Researcher: The target is a KTSC domain-containing protein from Flavobacteriaceae.

Target sequence: MERYRNSSGNSPITHFHISDNSISVWFKDGKKNPYIYPVYEIGNYHFQQLIQRAISGKGLSSYINQNVRNDFIK

Starting binder: SAEELALMRRQAELLLEYFGRNYKMAGGDADLEKKLKELQAIVAKVKTDPKIASSEKELDKIVDYMAKETAKAIDVAMAHEAKEAAKKKKNQ

Modeller: Every structure and binding effect here is computed, not measured.

Researcher: The binder's A67, in helix 4, makes a backbone hydrogen bond to target Q52. Would you expect A67Y to help engagement?

Modeller: No, it should hinder it greatly. Tyrosine lies against target Q52 and S56, but the backbone bond goes, as does binder T70's contact with Q52. The ring may be too bulky here.

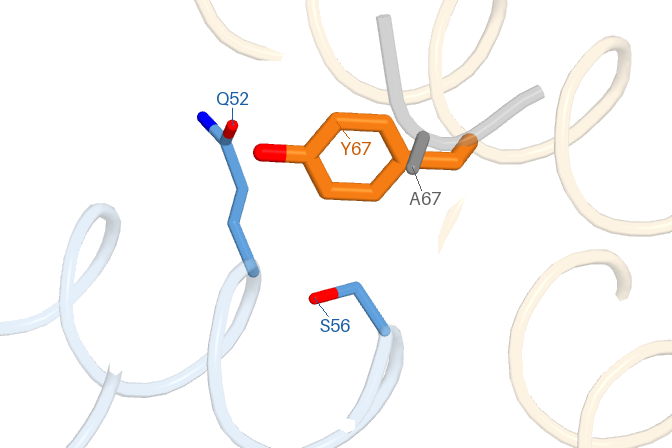
A67Y beside target Q52 and S56, with the old side chain gray, the new one orange and target residues blue. Here and below, any dashes link polar atoms that lie close in one sampled model; the text follows the consensus of the predictions, so the two can differ.

Researcher: Choose a label for A12I, Y18F, D75A and M78L together: beneficial, detrimental or neutral. A12 has no steady contact, Y18 meets target I18, I51 and I55, D75 grazes Y45 and Q49, and M78 meets N44 and Y45.

Modeller: Strongly detrimental, as predicted. F18 shifts from target I18 toward Q48 and Q52, L78 keeps the methionine's partners, and I12 and A75 make no steady contact. Binder N22 loses its hydrogen bond to Q48. No single substitution can be blamed.

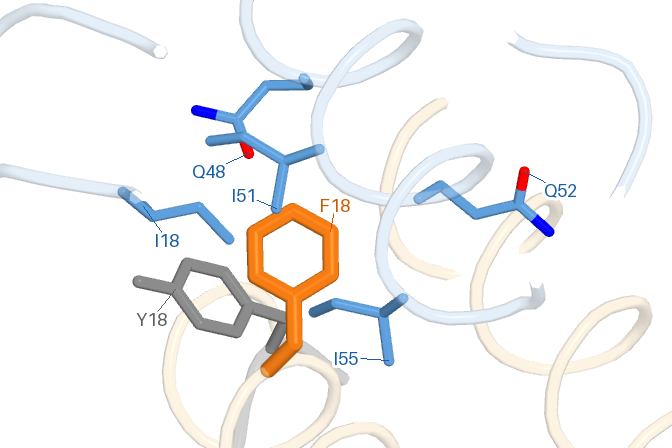
Y18F among target I18, Q48, I51, Q52 and I55.

Researcher: L15, in helix 1, rests on target I55, while D75 is peripheral. Would L15K with D75K outcompete the running best?

Modeller: No, it would plausibly lose badly. The candidate cannot be placed reliably on the target. A charge against nonpolar I55 could be costly, though D75K may contribute.

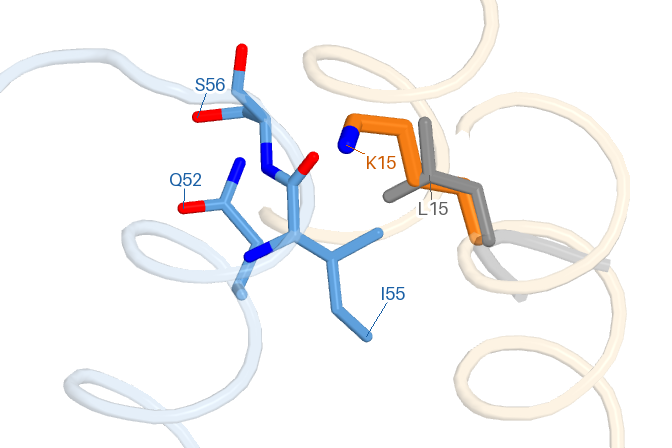
L15K, overlaid on the earlier design's pose, near target Q52, I55 and S56.

Researcher: L7 lies along target R3 and R5. Does L7M give the target a stronger partner?

Modeller: No, an equivalent one in the predictions. Methionine touches both arginines, and probably suits their hydrocarbon stems as leucine does.

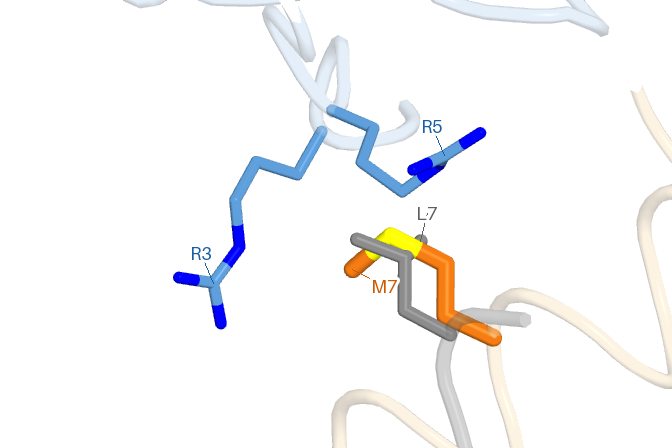
L7M beside target R3 and R5.

Researcher: E3 forms a salt bridge with target R3, and E81 brushes N44. Should E3Q with E81D help?

Modeller: No, predicted engagement seems unaffected. Neither new residue holds a steady contact. The E3 bridge looks dispensable, perhaps because binder E4 also pairs with R3.

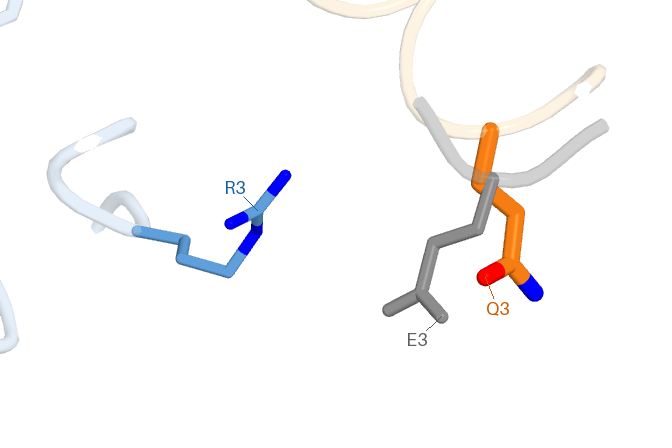
E3Q near target R3.

Researcher: M8 touches target R5. Q11 hydrogen-bonds to R5 and the backbone of I55 and S56. How would you label M8W with Q11G?

Modeller: Very detrimental, by prediction. Tryptophan still touches R5, but glycine only skims I55. Losing the glutamine's bonds is the likely cause, and glycine tends to destabilize helices, though the substitutions are not separated.

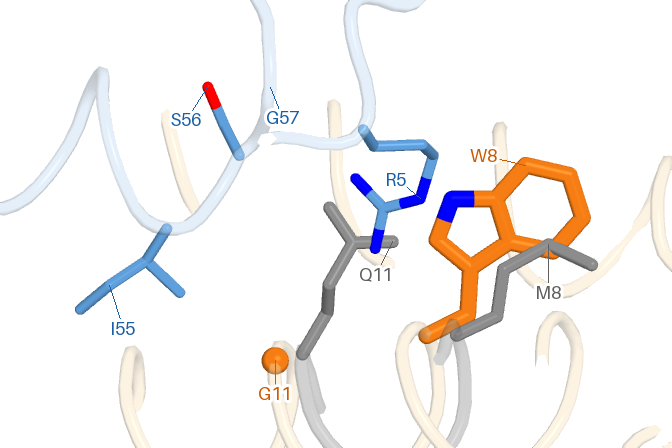
Q11G and M8W near target R5, I55, S56 and G57.

Researcher: Would E4W, replacing that other salt bridge to target R3, outcompete the running best?

Modeller: No, it should lose by a wide margin. Tryptophan leans on R3 and R5, but the bridge disappears, along with binder Q11's bond to S56. Ring contact apparently cannot replace the charge pairing.

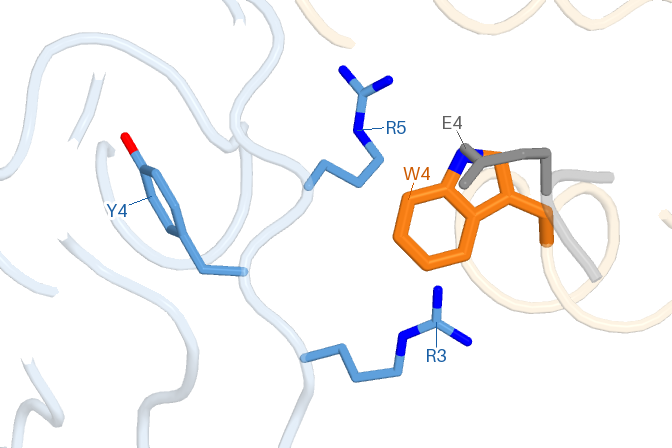
E4W beside target R3, Y4 and R5.

Researcher: R10 pairs with target E2, L14 touches I55, N22 hydrogen-bonds to Q48, and K68 grazes Q52. Do R10K, L14I, N22F and K68F make a stronger partner?

Modeller: No, a much weaker one is predicted. K10 loses E2 and F22 touches Q48 without bonding, while I14 and F68 keep their predecessors' contacts. The lost polar links may matter, but none is isolated.

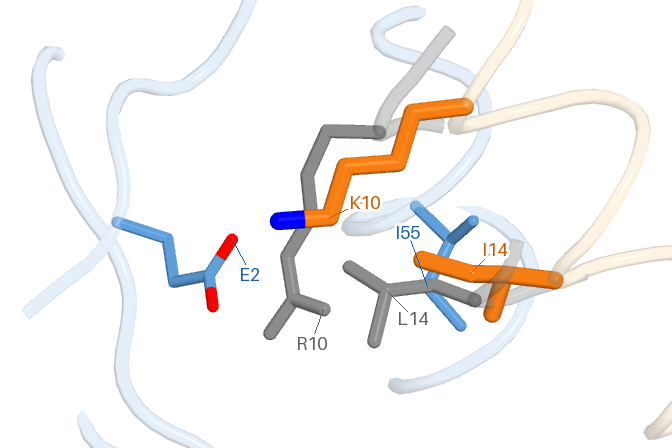
L14I and R10K near target E2 and I55.

Researcher: Would you expect R21G, D64E, A67I and M78F to help? R21 brushes target D20, D64 pairs with K58, A67 bonds to Q52, and M78 meets N44 and Y45.

Modeller: No, they should hinder engagement. E64 keeps the bridge and F78 adds Q48, but G21 has no steady partner and I67 trades the Q52 bond for contact with S56. Binder N22 and I74 lose Q48, possibly crowded by F78.

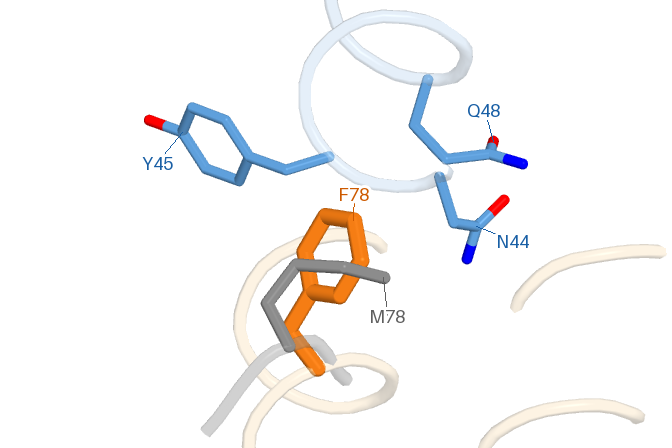
M78F beside target N44, Y45 and Q48.

Researcher: Which label fits E3Y, L14Y, I74N and M78L? The original residues contact target R3, I55, Q48 with Q52, and N44 with Y45, respectively.

Modeller: Severely detrimental is the prediction, with no trustworthy binding arrangement. Enlarging L14 and making I74 polar could disturb packing on both helices, but that is conjecture.

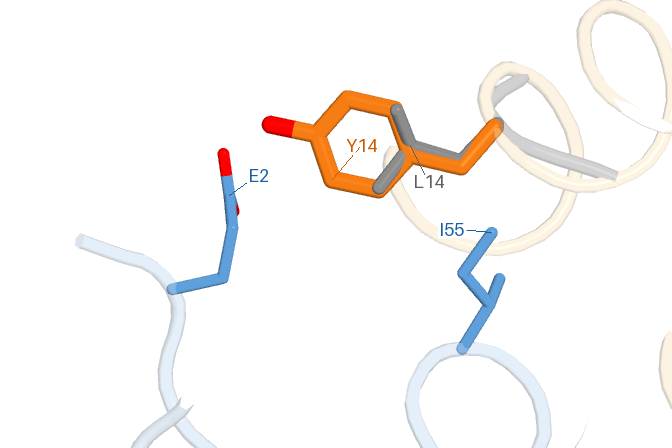
L14Y, overlaid on the earlier design's pose, near target E2 and I55.

Researcher: Would L7D with N22Q beat the running best? L7 lies on target R3 and R5, and N22 bonds to Q48.

Modeller: No, it would plausibly lose heavily. Aspartate holds neither arginine despite its opposite charge, and Q22 hardly reaches Q48. Binder Q11 also loses its bonds to the target backbone, suggesting that helix 1 sits less well.

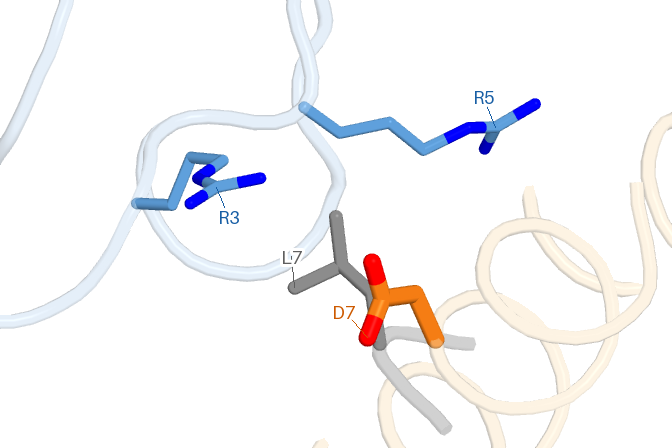
L7D near target R3 and R5.

Researcher: M8 touches target R5, and A71 grazes Q52. Do M8R and A71Q give a stronger partner?

Modeller: Yes, a stronger one in the predictions, and it becomes the running best. R8 lies against R5 despite their like charges, and Q71 only brushes Q49, Q52 and R53. Binder R21 gains a salt bridge to target D20, which may help, but the substituted residues' contacts don't explain the gain.

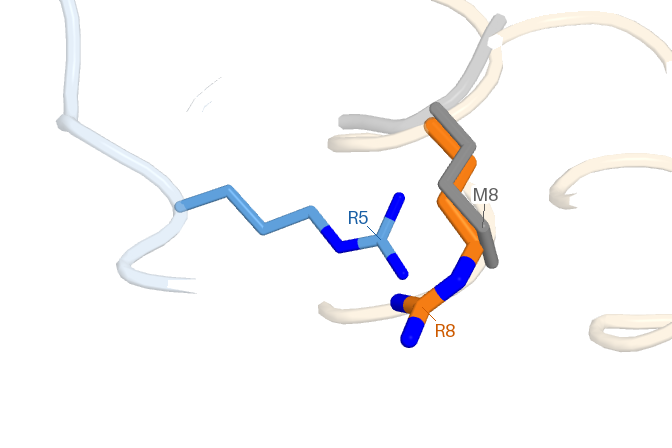
M8R beside target R5.

Researcher: On that background, should A67E help? The alanine still has its backbone bond to target Q52.

Modeller: No, it should hinder engagement. Glutamate hydrogen-bonds to S56 instead, while binder E4 loses its bridge to R3 and binder Y18 leaves target I18. Those losses may outweigh the new bond.

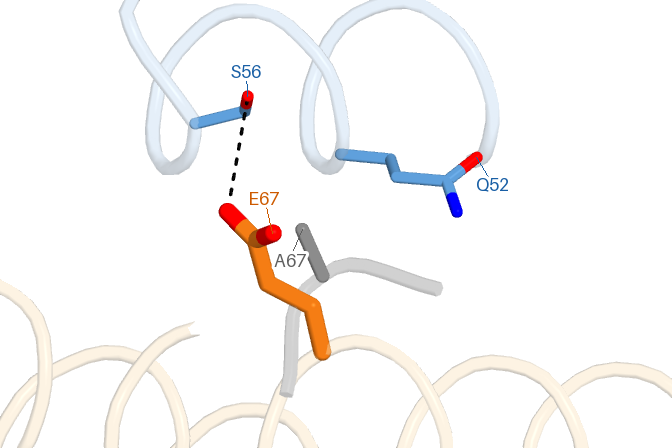
A67E beside target Q52 and S56.

Researcher: How would you label L7Q, replacing the leucine against target R3 and R5?

Modeller: Detrimental, by prediction. Glutamine hydrogen-bonds to R3 and touches R5, yet the R21 bridge to target D20 goes. Taken with methionine and aspartate, this suggests that position 7 prefers a nonpolar side chain.

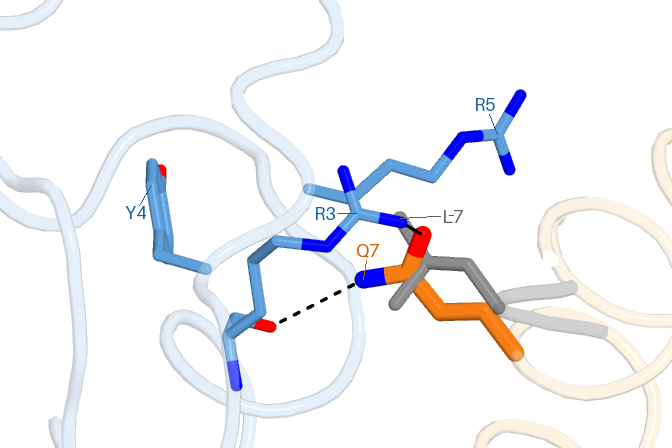
L7Q beside target R3, Y4 and R5.

Researcher: L15 rests on target I55. Would L15F outcompete the running best?

Modeller: Yes, plausibly it would, so it is carried forward. Phenylalanine keeps I55 and reaches S56, probably covering more of this patch while staying nonpolar.

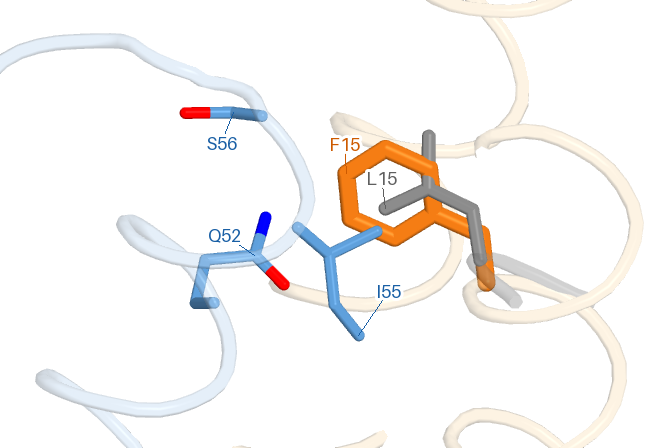
L15F beside target Q52, I55 and S56.

Researcher: Do A12V, Y18F, N22L and A67E give a stronger partner? A12 has no steady contact, Y18 meets target I18, I51 and I55, N22 bonds to Q48, and A67 to Q52.

Modeller: Yes, a stronger one is predicted, and all four are kept. V12 stays out of contact, F18 meets Q48, I51, Q52 and I55, and L22 rests on Q48. E67 retains the Q52 backbone bond, hydrogen-bonds to S56 and takes over K58 from binder D64. Y18F and A67E both appeared in losing candidates, so their effects probably depend on their neighbours.

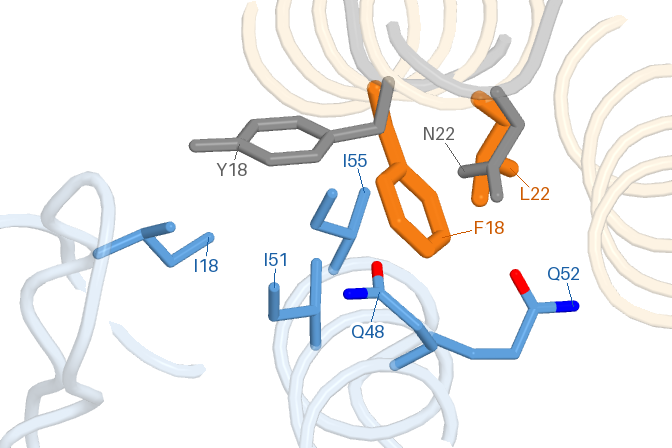
Y18F and N22L among target I18, Q48, I51, Q52 and I55.

Researcher: E81 now hydrogen-bonds to target N44. Would you expect E81K to help?

Modeller: No, predicted engagement seems unaffected, so E81 stays. Lysine only grazes N44, suggesting that this peripheral bond contributes little.

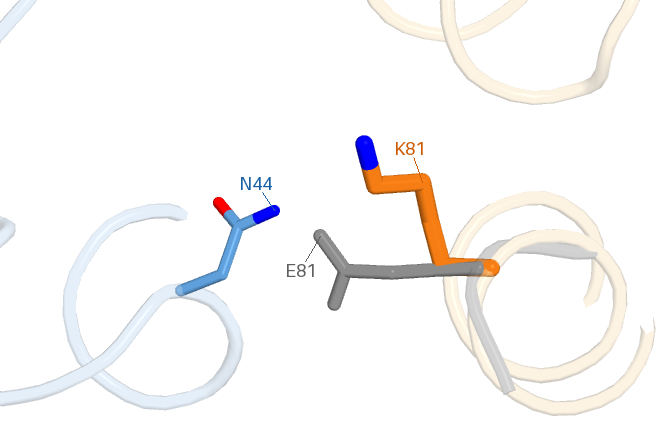
E81K near target N44.

Researcher: Which design is best overall?

Modeller: The one carrying M8R, A12V, L15F, Y18F, N22L, A67E and A71Q. It is predicted to bind far better than the start, with a confidently modelled interface.

Final binder: SAEELALRRRQVELFLEFFGRLYKMAGGDADLEKKLKELQAIVAKVKTDPKIASSEKELDKIVDYMEKETQKAIDVAMAHEAKEAAKKKKNQ

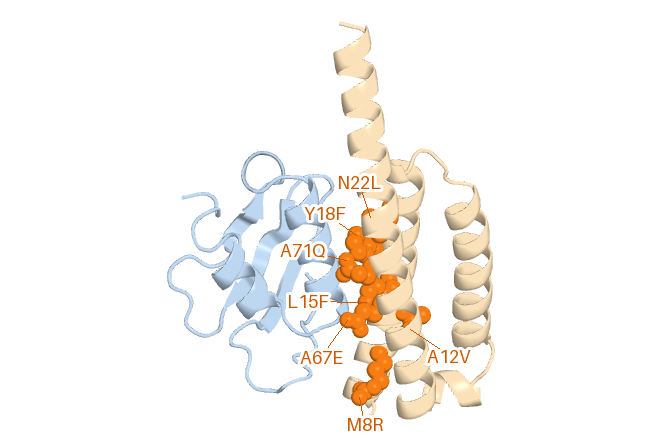
The final complex, with the target pale blue, the binder pale orange and side chains differing from the start as orange spheres.

Researcher: What does this target want from a binder?

Modeller: The predictions favor nonpolar cover for the target helix running from N44 to S56. Binder L14, F15 and F18 gather around I55, L22 and M25 meet Q48, and I74 and M78 extend the contact toward Y45. The clearest single gain is phenylalanine at 15.

Near target E2, R3 and R5, they favor leucine or methionine at 7, glutamine at 11 for hydrogen bonding, and complementary charges at 4, 10 and 60, although E4's bridge is absent from the final model. Glutamate at 67 suits S56 and K58, but wins only alongside other substitutions. Positions 3 and 81 look tolerant.

They argue against tyrosine at 67, tryptophan at 4 and polar residues at 7. Lysine at 15 and glycine at 11 are also suspect, though neither appears alone.